# Changing a nanobody against a barstar domain protein

The target is a barstar (barnase inhibitor) domain-containing protein from Ancylobacter.

Target sequence: MGAVCGIEKQRTASMTALIPDWTEVAAFFEPDGRLRDLYVLDAGPDGWQAVIDGLRALDPPAVFEIDGEPGLMPDRIEDVFAVWKRASPSLRWHAGNVVINLHFFRSDDIEFDIDPSDVCEPEDWQALGRFMLWLAGRAQRPVILTPENKPDDILLFCRGAGAAIEVNLTTED

Starting nanobody, numbered sequentially along the chain: DVQLQASGGGSVQAGGSLRLSCVASQNVSSFKFMGWYRQVPGSQRERVALIRGEEIFYAGSVEGRFTISRDNAKNSIYLQMNNLKPEDSAVYYCRADRGNDYWGQGTQVTVSS

Every structure and binding outcome here comes from computational prediction rather than measurement.

## Trial 1

Under the F31->N/F33->H variant, binding is predicted to be strongly disfavoured relative to the starting design, which remains the reference. In the binder's CDR1, F33 originally rests against target F105, while F31 grazes target E148. With both replaced by more polar residues, no reliable complex emerges. Lost hydrophobic packing is a plausible cause, but neither change is isolated.

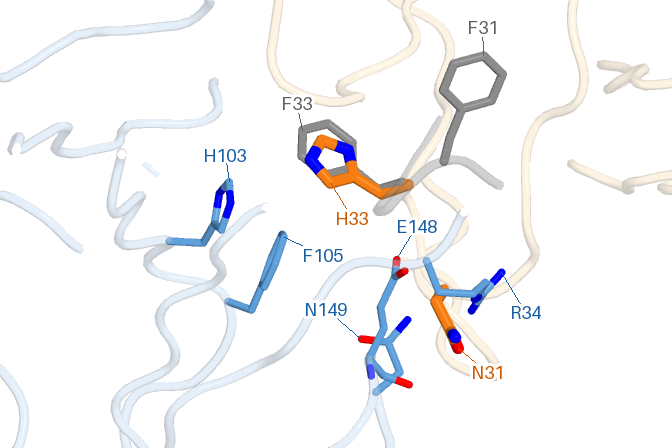
F31->N/F33->H near target H103, F105 and E148, with old side chains gray, new ones orange and target residues blue. In every panel, a dashed line is a polar contact in that particular model; a bond that most other predictions lack is treated as absent in the text.

## Trial 2

With F31->E/L50->V in place, the target is predicted to be engaged less well than by the reference. Both positions make only glancing contact before and after, yet the binder shifts. Its F33 gains packing against target W84 and S88, but its R52 loses a salt bridge to target E111, and framework R47 loses packing against target W84 and a backbone hydrogen bond to R86. These losses may outweigh the gains.

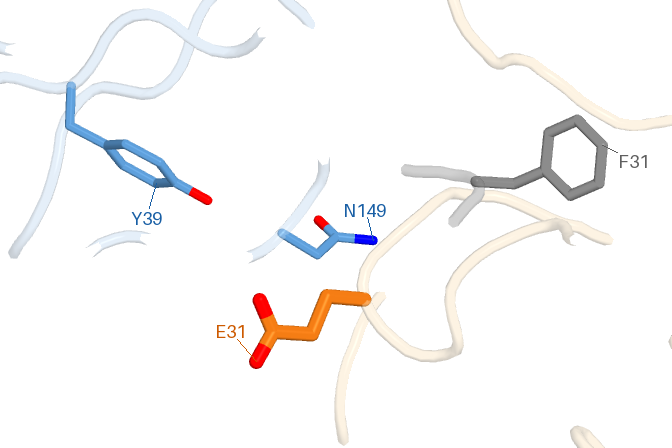
F31->E with target Y39 and N149.

## Trial 3

K32->H/R52->I in the binder is expected to lower affinity sharply. In the reference, K32 forms salt bridges with target D37, E111 and D113, while R52 in CDR2 pairs with target E111 and hydrogen-bonds to N149. The variant cannot be placed with confidence, probably because this acidic patch loses its positive partners.

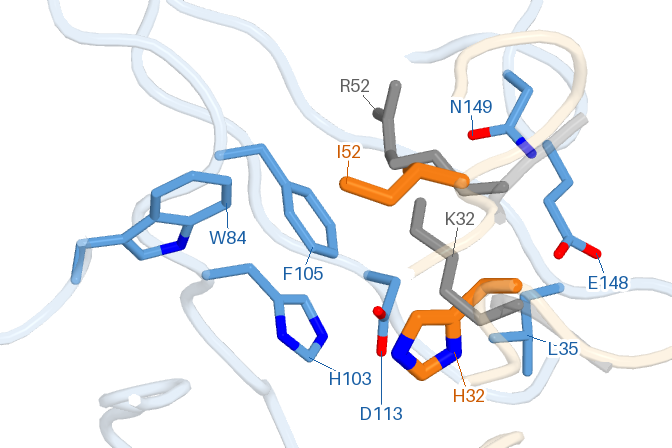
K32->H/R52->I with target F105, D113 and N149.

## Trial 4

Under S29->R/S30->H/K32->F/F33->Y, the modelled interaction is heavily disfavoured, with no dependable binding geometry. Phenylalanine cannot replace the salt bridges of binder K32, which makes it a likely culprit, although the other CDR1 changes may contribute.

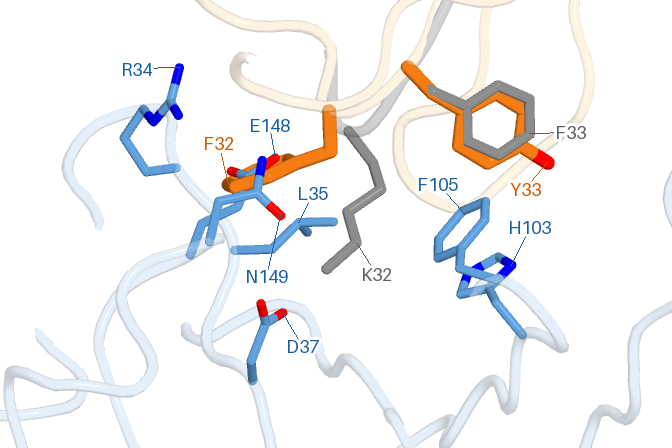
K32->F/F33->Y with target L35, D37 and F105.

## Trial 5

With S30->H/L50->N/G99->H/D101->N in place, predicted engagement is worse than for the reference. In CDR3, H99 gains packing around target V99 and hydrogen bonds to target N101 and D113. The binder's new N101 turns a like-charge encounter with target E65 into a hydrogen bond. However, binder F33 leaves target F105 for S88, and binder K32 trades packing against target L35 and E148 for F105. This CDR1 rearrangement may cost more than CDR3 gains.

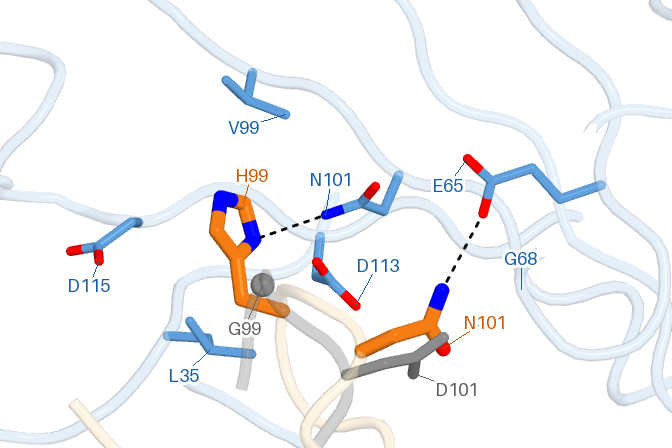
G99->H/D101->N with target E65, V99, N101 and D113.

## Trial 6

S30->R/R52->P is expected to reduce affinity greatly, and the resulting placement is uncertain. Binder S30 only brushes the target, whereas R52 engages target F105, E111 and N149. Proline removes that long, charged side chain and constrains the backbone, so it is the likelier cause.

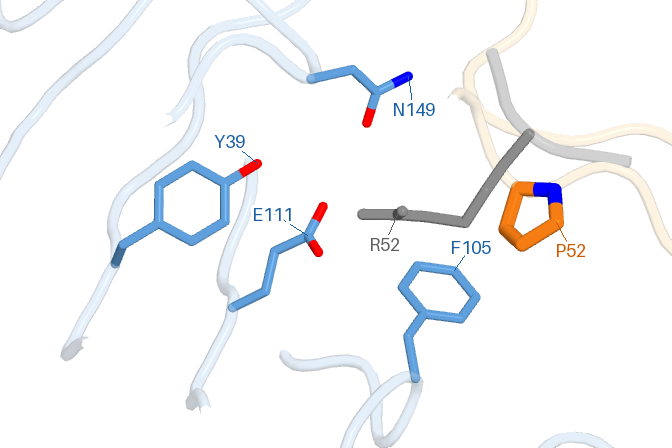
R52->P with target F105, E111 and N149.

## Trial 7

Under K32->N/F57->W/R98->H/N100->Q, binding is predicted to be far less favourable. Besides neutralising binder K32, the changes alter F57, which lies against target W84, and R98, which contacts target G33 and L35. No convincing complex forms. The result again suggests a need for the lysine, without isolating it.

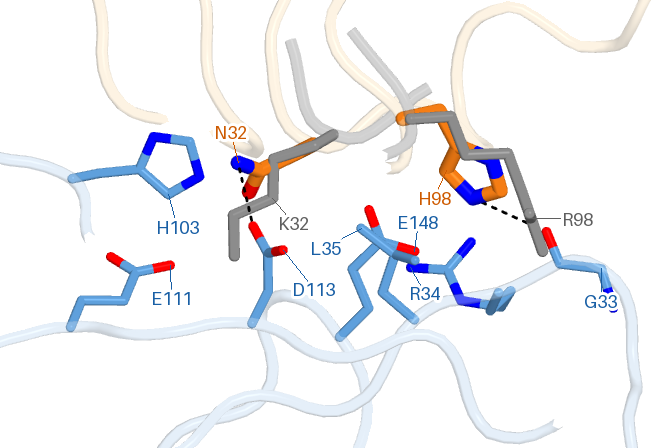
K32->N/R98->H with target G33, L35, E111 and D113.

## Trial 8

With F57->S/R95->L in place, modelled engagement falls far below the reference, and the binder finds no clear orientation. Serine lacks the ring that meets target W84, and leucine cannot reproduce the salt bridge from binder R95 to target D67. Either loss could matter.

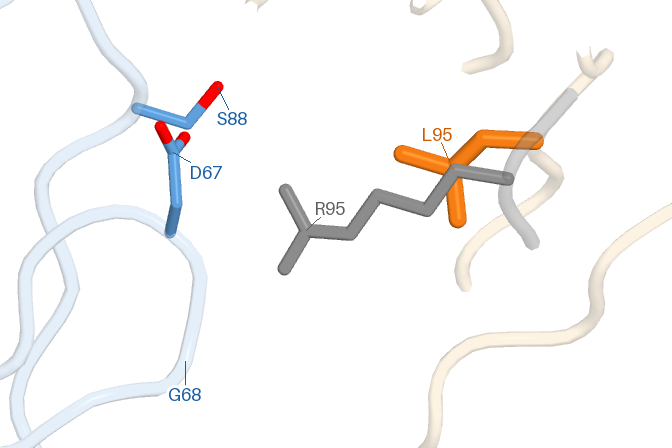
R95->L with target D67, G68 and S88.

## Trial 9

S29->L/F31->Y/L50->S/R98->E is expected to weaken binding severely. In the reference, R98 hydrogen-bonds to the backbone of target G33. Glutamate cannot donate that bond and brings negative charge toward an acidic surface. This may explain the result, though there is no trustworthy complex to inspect.

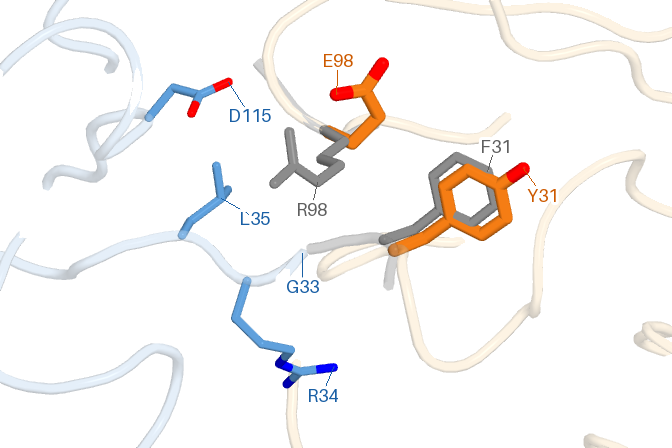
F31->Y/R98->E with target G33, R34, L35 and D115.

## Trial 10

Under L50->R/R95->H, the computed interaction is strongly disfavoured and its geometry unresolved. Histidine, shorter and mostly neutral, is probably a poor substitute for arginine opposite target D67. The new binder R50 may also crowd the region near target S88.

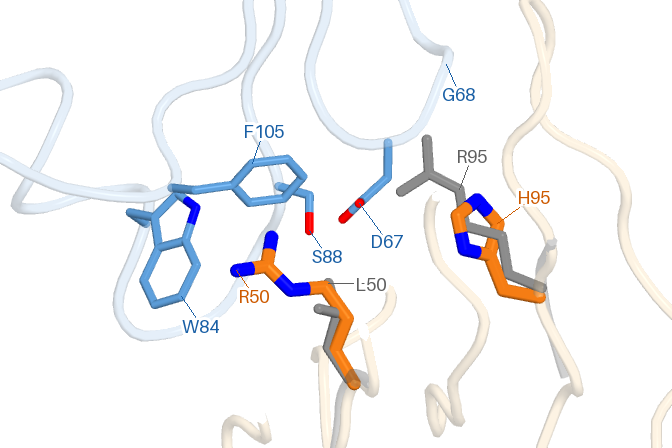
L50->R/R95->H with target D67, W84 and S88.

## Trial 11

With G53->H/D97->F in place, the target is predicted to be engaged better, and this variant becomes the reference. Binder G53 scarcely reaches target N149, whereas H53 packs against it and forms a hydrogen bond. In CDR3, D97 only skims target H103, whereas F97 lies against target strand residues N101 and H103. Both rings appear to fill unused space, and removing an aspartate may suit the acidic surface. Their individual contributions cannot be separated.

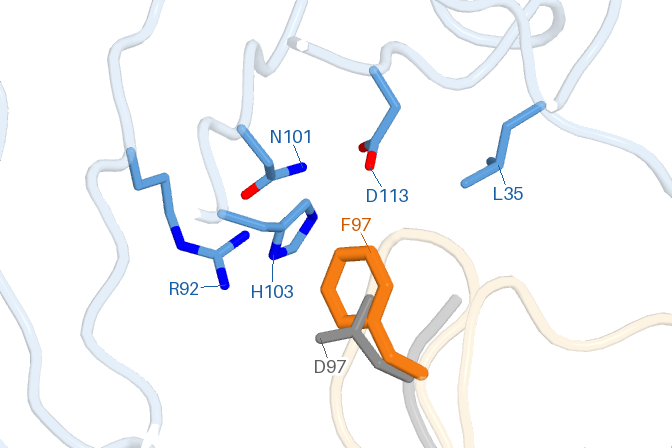
D97->F with target N101, H103 and D113.

## Trial 12

S30->R/G99->R is expected to raise affinity, and both changes enter the reference. Binder R30 turns a marginal contact with target G33 into packing. Where G99 has little contact, R99 reaches across target V99 and D115, forms a salt bridge with D118, and makes backbone hydrogen bonds to target R92 and N101. Arginine's length and charge plausibly suit this acidic region, although the gain belongs to the pair.

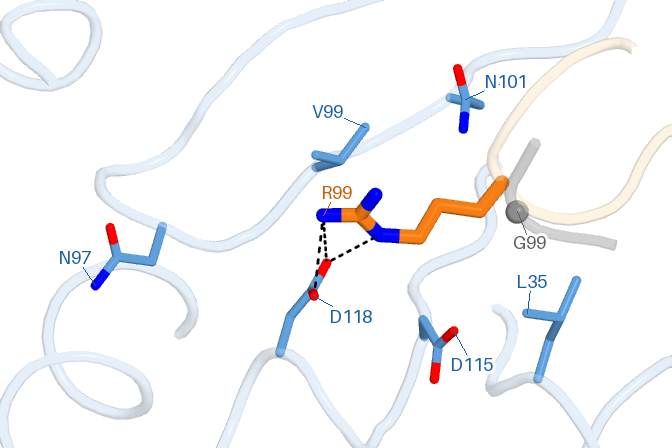
G99->R with target V99, N101, D115 and D118.

## Trial 13

Under F33->Y/E54->R, predicted binding is essentially unaffected, so the reference stays. Binder Y33 keeps an aromatic ring against target F105, and position 54 has no lasting contact in either form. Binder R99 exchanges packing against target D115 for a salt bridge and loses its bond to target N101. Tyrosine thus appears tolerated at position 33.

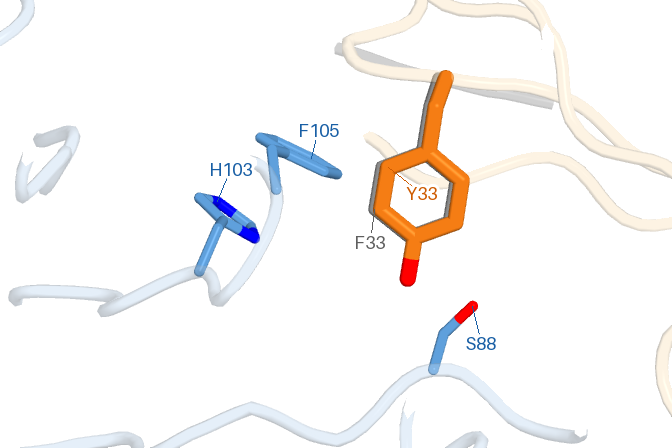
F33->Y with target S88, H103 and F105.

## Trial 14

With R95->V/R98->N/R99->D/D101->Q in place, predicted engagement is far worse, with no credible docking arrangement. CDR3 loses the arginines that pair with target D67 and D118, and its new D99 may repel the nearby target acids. The loop's positive charge probably matters.

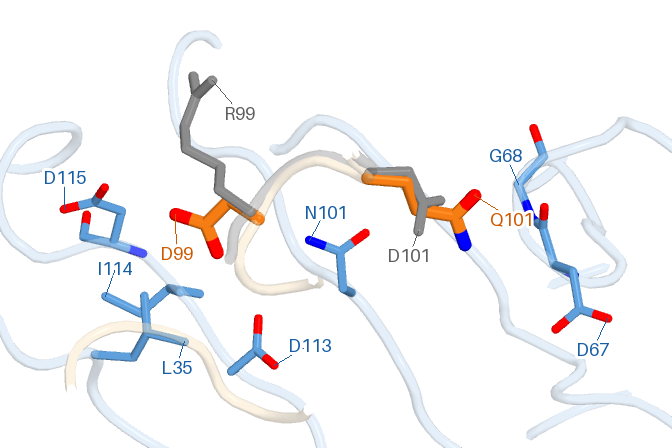
R99->D/D101->Q with target D67, D113 and D115.

## Trial 15

R52->K/R98->Y is expected to lower affinity. Binder K52 retains the arginine's partners, and Y98 extends the contact at target L35 to G33 and R34, so the local contacts do not explain the decline. Elsewhere, alongside some gains, framework Y37 and R47 lose hydrogen bonds to target D67 and S88 respectively, and binder R30 no longer rests on target G33. These indirect losses may be responsible.

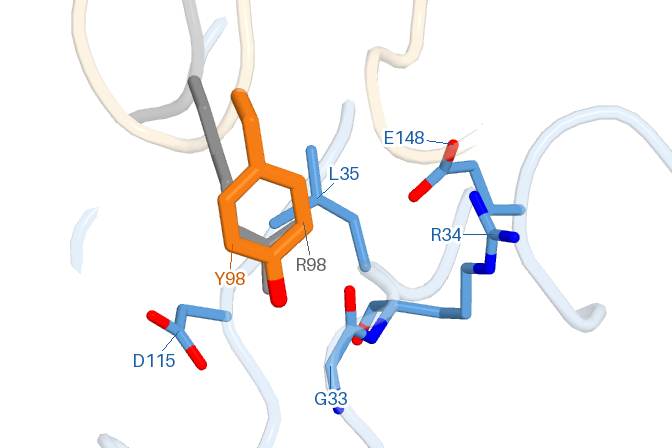
R98->Y with target G33, R34 and L35.

## Trial 16

Under F33->Y/E54->R/I56->T/D101->N, interaction is predicted to be favoured, and the variant becomes the reference. Binder Y33 now meets target S88 as well as F105, while positions 54 and 56 make no persistent contact. Binder N101 touches the target only lightly but removes a negative charge beside target E65. Binder R99 gives up its bond to target N101 and its packing against D115.

Since F33->Y/E54->R alone is neutral in trial 13, the gain appears to need I56->T, D101->N or both. Relief of repulsion is a reasonable explanation, although trial 5 shows that D101->N does not guarantee improvement.

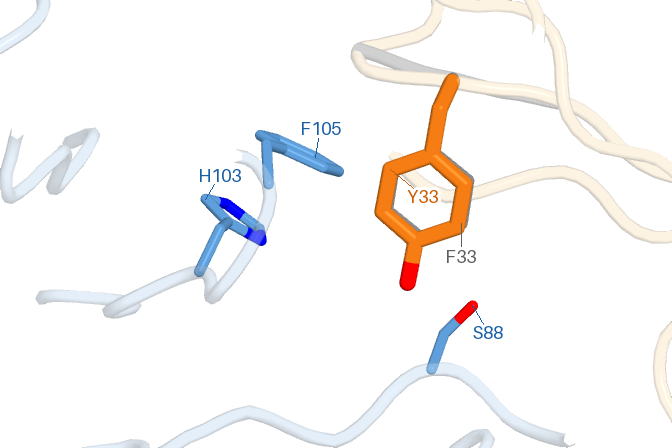
F33->Y with target S88, H103 and F105.

## Trial 17

With Y33->W/L50->V/R99->Y/N100->E in place, computed engagement is much poorer than for the reference, and no well-defined complex results. Binder position 99 loses the charge that pairs with target D118, E100 adds an acid, and W33 may be too bulky between target S88 and F105. Any of these could contribute.

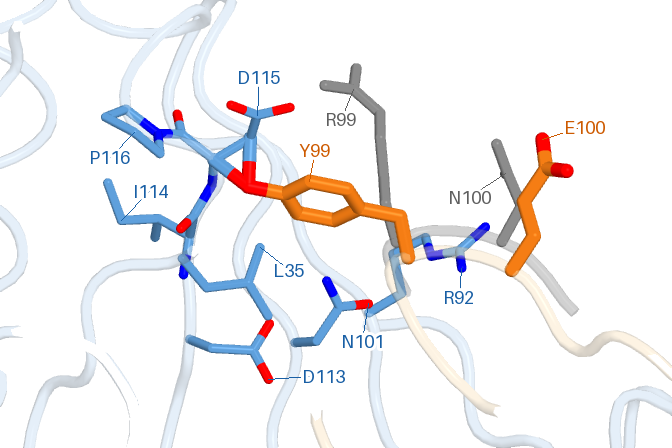
R99->Y/N100->E with target R92, D113 and D115.

## The resulting design

The best design comes from trial 16 and is predicted to bind far better than the start, with a confidently modelled interface. It carries S30->R/F33->Y/G53->H/E54->R/I56->T/D97->F/G99->R/D101->N.

Final sequence: DVQLQASGGGSVQAGGSLRLSCVASQNVSRFKYMGWYRQVPGSQRERVALIRHRETFYAGSVEGRFTISRDNAKNSIYLQMNNLKPEDSAVYYCRAFRRNNYWGQGTQVTVSS

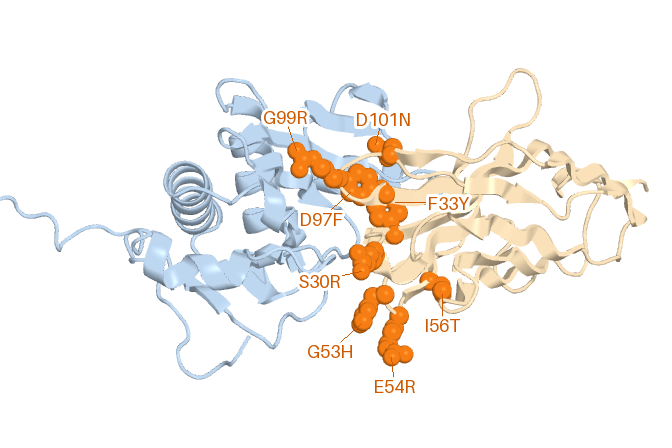
The final complex, with the target pale blue, the binder pale orange and changed side chains as orange spheres.

## What the target wants from a binder

The predictions favour positive side chains facing the target's acids: binder K32 against D37, E111 and D113, R52 against E111, R95 against D67, R98 against D115, and R99 against D118. Binder E55 supplies the reverse pairing with target R106.

They also favour rings for packing: phenylalanine or tyrosine at binder position 33 against target F105, H53 against N149, F57 against W84, and F97 against N101 and H103. A neutral residue at binder position 101 appears to suit neighbouring target E65.

The predictions argue against stripping charge from binder positions 32, 52, 95 or 99, adding acids to CDR3, or disturbing the hydrogen bonds of framework Y37 and R47. All these preferences are inferred from combined changes, in which new local contacts do not always compensate for those lost elsewhere.